# Mutating a minibinder against an archaeal N-acetyltransferase

How can a small protein cover a surface that is both oily and charged? This site on an archaeal N-acetyltransferase combines a strand with available backbone hydrogen bonds, a partly hydrophobic helix, and loops rich in arginine, aspartate and serine. A binder has to fit the nonpolar parts while compensating any polar group that it deprives of water.

Target sequence: MLPPPERASSSDPRGSHSDRSPAGRGRRSSDGSDCLFTIKAEVPDVETYLRLRESAGMRPRTVSGASKGLGSELFSVILRLEDTGQAVGMGRVVGDGGTVFHICDMAVEELWQRRGGGSMIMDSLMDYIAREASPNSYINLMADVGGFYEKWGFKPTLPNSRGMSLRLSGE

Starting binder, 84 residues: GYEIILRKSIVEENGKKFLELYVYLKKEDDGEVEIKFAFSFVEVPKDLSEEERKEALKRLLERLVEKLKDYLDEEDIEELYKKV

None of these binders has been made or assayed, so every structure and binding outcome here is computed. Each candidate is built on the baseline, the best design so far, and compared with it. Mutations always belong to the binder.

## 1. I10K/E43H

Does I10K/E43H compromise binding?

Prediction: Yes, binding is compromised. In the baseline, binder I10 on strand 1 has no persistent target contact, and E43 on strand 3 forms a backbone hydrogen bond with target S30. The candidate cannot be placed reliably on the target. Histidine could make the same backbone bond, so the contacts leave the loss unexplained.

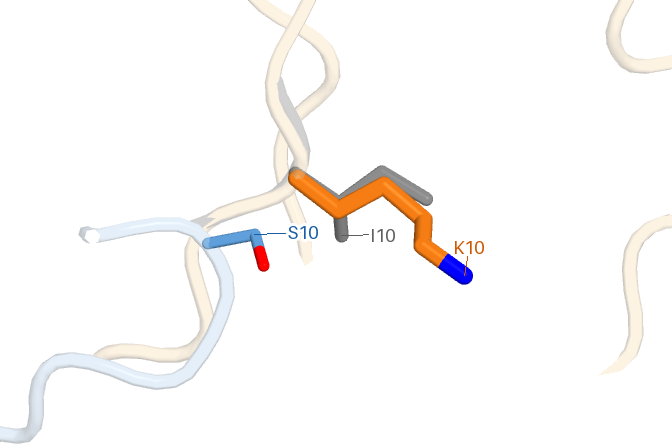
I10K overlaid on the baseline pose near target S10, with the old side chain gray, the new one orange and the target blue. The close-ups each come from a single predicted structure, whose polar contacts are dashed; the text follows the consensus of the predictions, so the two can differ.

## 2. Y22D/L68I

Is Y22D/L68I a better binder, a worse binder, or equivalent?

Prediction: A worse binder. Binder Y22 on strand 2 only grazes target G116, while L68 on the binder's helix rests against target L36. No dependable complex emerges after mutation. Aspartate may be costly to bury, or the branched isoleucine may fit poorly; the pair does not separate these possibilities.

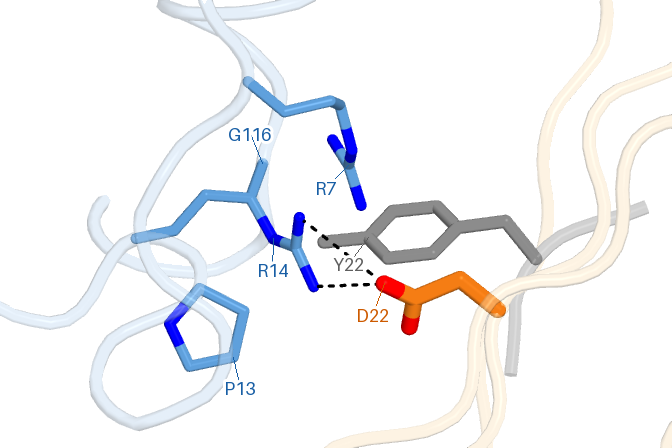
Y22D with target R7, P13, R14 and G116.

## 3. E20D/F37I

Does E20D/F37I make this a weaker binder?

Prediction: No, binding is about unchanged. On binder strand 2, the shorter D20 keeps the salt bridge to target R28. On strand 3, I37 retains the backbone bond to target F37 and packing against target F37, I39 and M120, but loses L79 and G116. New packing may compensate: binder Y22 meets target R115, and binder F39 and K67 meet target C35. The pair is not carried forward.

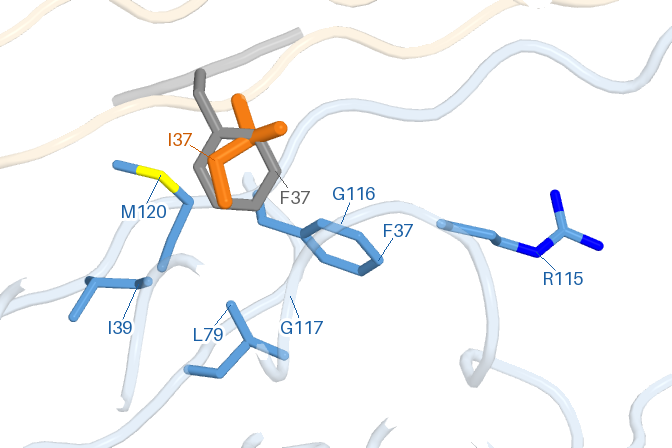
F37I among target F37, I39, L79, G116 and M120.

## 4. E13A

Good or bad for binding: E13A?

Prediction: Bad. Binder E13 on strand 1 lies against target R28 and forms salt bridges with it and target R114. Alanine has neither the reach nor the charge to do this, which plausibly explains why the candidate has no well-defined bound position.

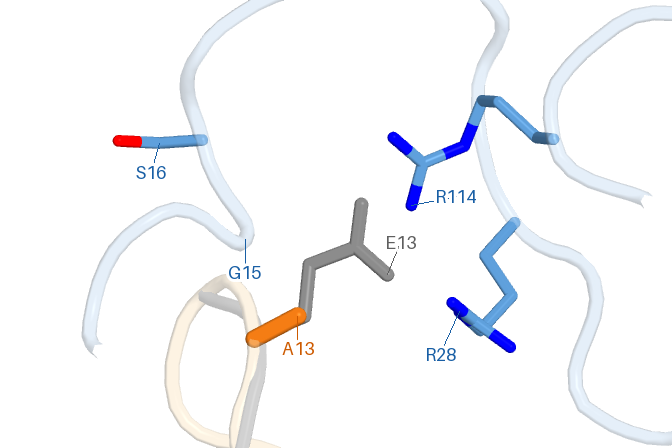
E13A overlaid on the baseline pose near target R28 and R114.

## 5. F37I

Does F37I alone compromise binding?

Prediction: Yes, it does. Binder F37 nestles among target F37, I39, L79, G116 and M120, and with isoleucine the binder's placement becomes uncertain. Yet candidate 3 tolerates this mutation alongside E20D, so losing the ring cannot be the whole explanation. Its effect appears to depend on the surrounding sequence.

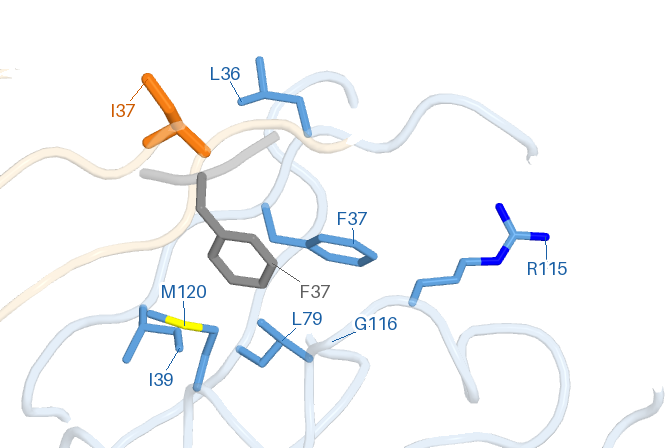
F37I overlaid on the baseline pose among target F37, I39, L79 and M120.

## 6. E12D

How does E12D rate: better binder, worse binder, or equivalent?

Prediction: Worse binder. Binder E12 on strand 1 makes no lasting contact with the target, and the mutant gives no reliable complex. The contacts offer no explanation, although aspartate generally suits strands less well than glutamate.

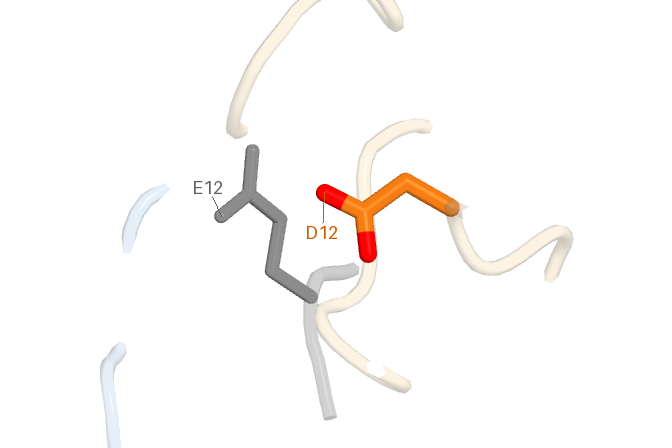
E12D overlaid on the baseline pose, with no target residue close enough to draw.

## 7. Y24A/F37L

Does Y24A/F37L weaken the binder's hold on the target?

Prediction: Yes, the hold is weaker. Binder Y24 on strand 2 and F37 on strand 3 both touch target M120 in the baseline. Shrinking them together may loosen that packing, but the candidate has no trustworthy bound structure, and neither mutation can be blamed individually.

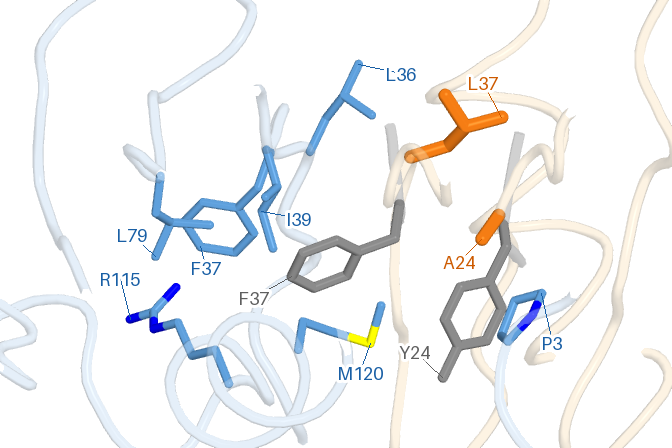
Y24A/F37L overlaid on the baseline pose near target F37, I39, L79 and M120.

## 8. Y22L

Is Y22L good or bad for binding?

Prediction: Good, by a large margin. Where tyrosine merely brushes target G116, binder L22 packs against M120 on the target helix. A compact hydrocarbon side chain probably fits beside this methionine better than a large ring with a hydroxyl. Binder F37 also gains contact with target G117, and binder F39 with target R114, while binder E34 leaves target T38. Y22L becomes the baseline.

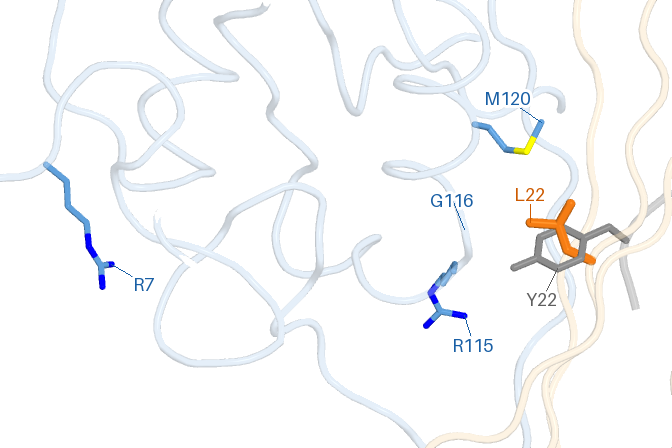
Y22L with target R7, R115, G116 and M120.

## 9. F37A

Is binding compromised by F37A?

Prediction: No, binding is essentially intact. Binder A37 keeps the backbone bond to target F37 and still touches target M120, though the ring's other packing disappears. Elsewhere, binder Y24 gains a hydrogen bond to target D123 and binder E32 a salt bridge to target K40, while binder E34 and F39 lose contact with target K40 and R114, respectively. The new contacts, or the presence of binder L22, may make the ring dispensable. The baseline keeps F37.

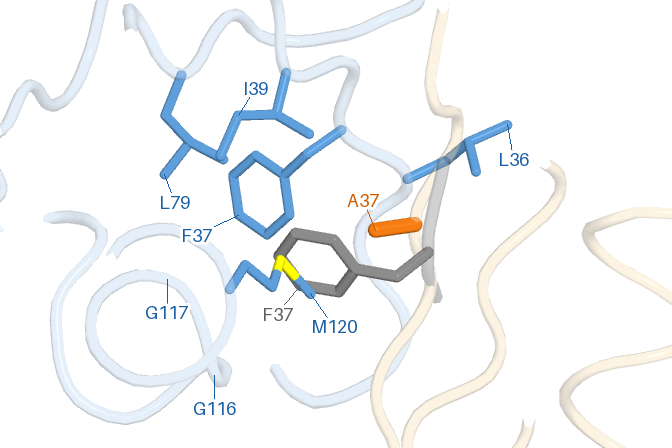
F37A among target F37, I39, L79 and M120.

## 10. E13P/F39N

Better binder, worse binder, or equivalent: E13P/F39N?

Prediction: A far worse binder. In the baseline, binder E13 pairs with target R28 and R114, and binder F39 on strand 3 lies against target R114 and R115. The candidate finds no convincing bound arrangement. Proline removes the charge and can disrupt a strand, while asparagine gives up a broad nonpolar face. Either or both could be responsible.

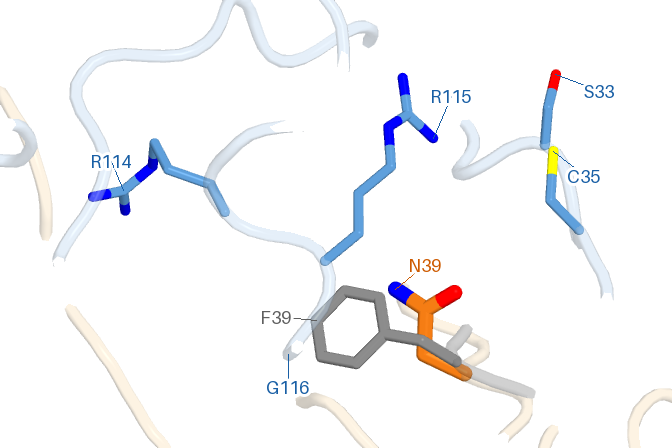
F39N overlaid on the baseline pose near target C35, R114 and R115.

## 11. K26H

Does K26H make this a weaker binder?

Prediction: Yes, much weaker. Binder K26 on strand 2 forms a salt bridge with D127 on the target helix. Histidine, shorter and mostly neutral, keeps no stable target contact. Binder F39 gains a backbone bond to target C35, but this apparently cannot offset the lost charge pair.

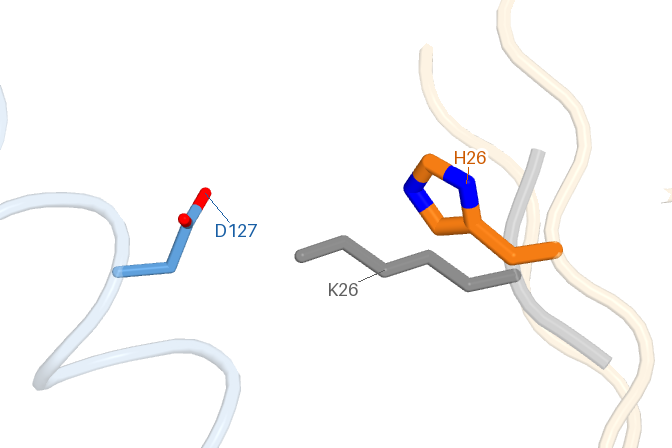
K26H with target D127.

## 12. Y24A/I35V

Good or bad for binding: Y24A/I35V?

Prediction: Good. Binder Y24 and I35 both press against target M120 in the baseline. Afterwards A24 hardly reaches it, and V35 on strand 3 retains only its backbone bond to target I39. Lost packing does not explain a gain, though the smaller side chains might ease crowding around the methionine. The mutations join Y22L in the baseline, and the credit belongs to the pair.

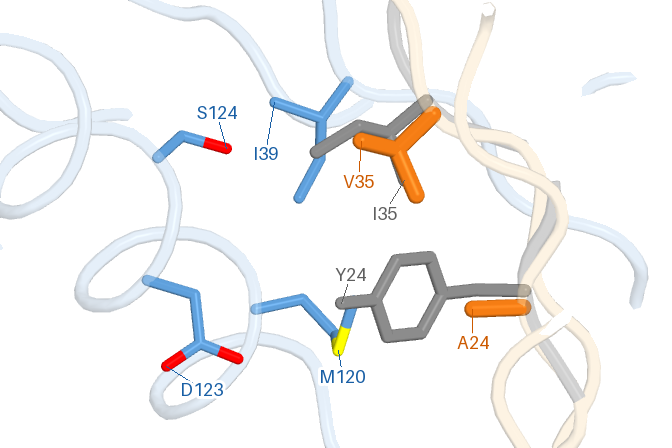
Y24A/I35V with target I39, M120, D123 and S124.

## 13. K67R

Does K67R compromise binding?

Prediction: Yes, severely. K67 on the binder's helix sits against target D34, whereas the arginine variant cannot be positioned with confidence. Since the charge is conserved, the bulkier, flat guanidinium group may be a poor fit beside this loop.

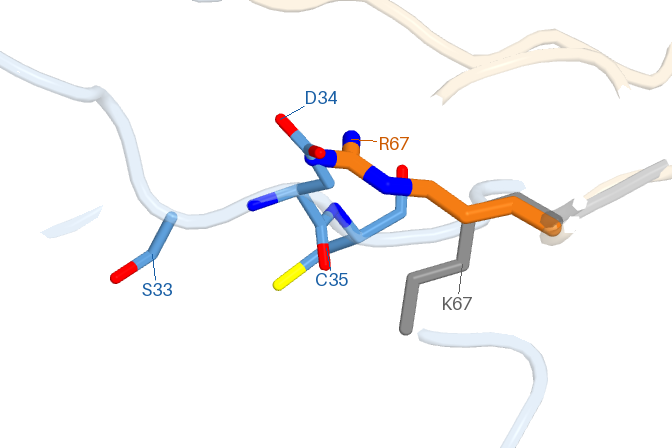
K67R overlaid on the baseline pose near target S33, D34 and C35.

## 14. F41G

Does F41G give a better binder, a worse binder, or an equivalent one?

Prediction: A better binder. Binder F41 on strand 3 leans on target R28, S29 and G32. Glycine instead uses its backbone to hydrogen-bond with target S29 and G32, suggesting that removing the ring lets the loop settle against the strand. Binder V11 and F18 gain packing with target R28 and S30, respectively, and binder F39 gains a backbone bond to target C35. Binder Y71 loses its hydrogen bond to target E82. F41G enters the baseline.

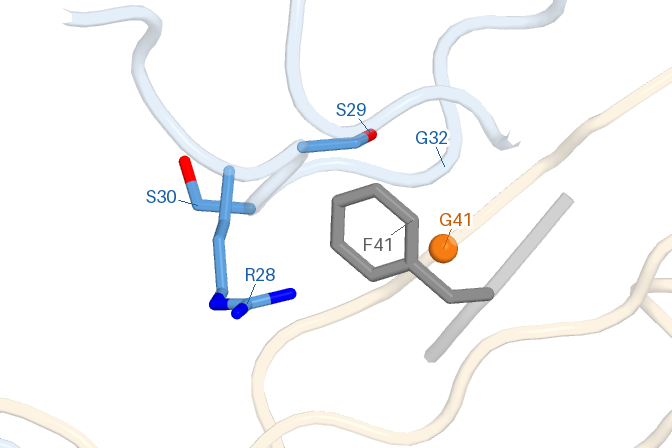
F41G with target R28, S29, S30 and G32.

## 15. E12T/R63K

Is the binder weaker with E12T/R63K?

Prediction: Yes, far weaker. Binder E12 only skims target P13, but R63 on the binder's helix hydrogen-bonds to the backbone of target G32, forms a salt bridge with target D34 and packs against both. The candidate's binding mode is unresolved. Lysine may fail to reproduce arginine's network, although E12T could also contribute, given candidate 6.

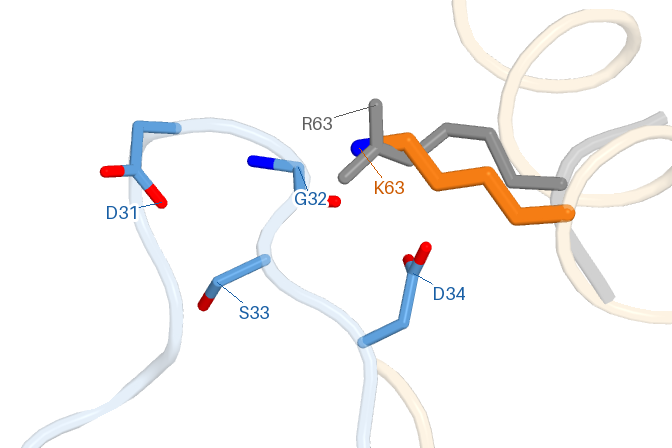
R63K overlaid on the baseline pose near target D31, G32, S33 and D34.

## What this target wants from a binder

The best design is candidate 14, which carries Y22L/Y24A/I35V/F41G. It is predicted to bind far better than the start, with a confidently modelled interface.

Final sequence: GYEIILRKSIVEENGKKFLELLVALKKEDDGEVEVKFAFSGVEVPKDLSEEERKEALKRLLERLVEKLKDYLDEEDIEELYKKV

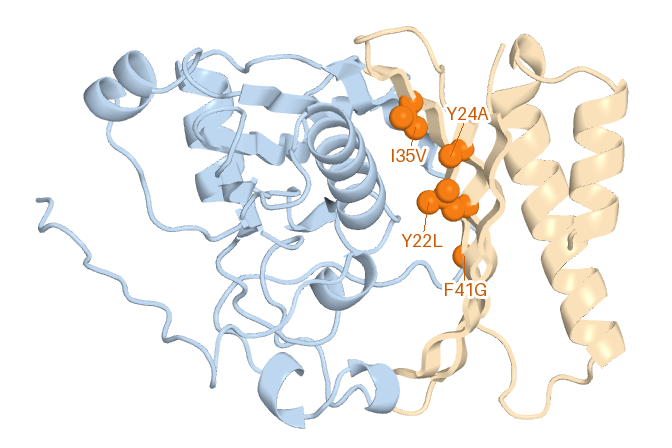
The final complex, with the target pale blue, the binder pale orange and side chains that differ from the start as orange spheres.

The predictions favor an interface built on strand pairing, with binder V33, V35, F37 and F39 bonded through their backbones to target A41, I39, F37 and C35. Glycine at binder position 41 continues this bonding into the target loop. Around target M120, they favor leucine at binder position 22 and the smaller A24/V35 combination. Binder F37 packs widely, but the need for its ring depends on context.

Around this core, the predictions favor complementary charges: acidic binder residues at 13 and 20 facing the target's arginines, binder K26 facing target D127, and binder R63 and K67 beside target D34. They argue against removing the charge at binder positions 13 or 26, and against assuming that a swap is harmless because it preserves charge, as E12D and K67R both do.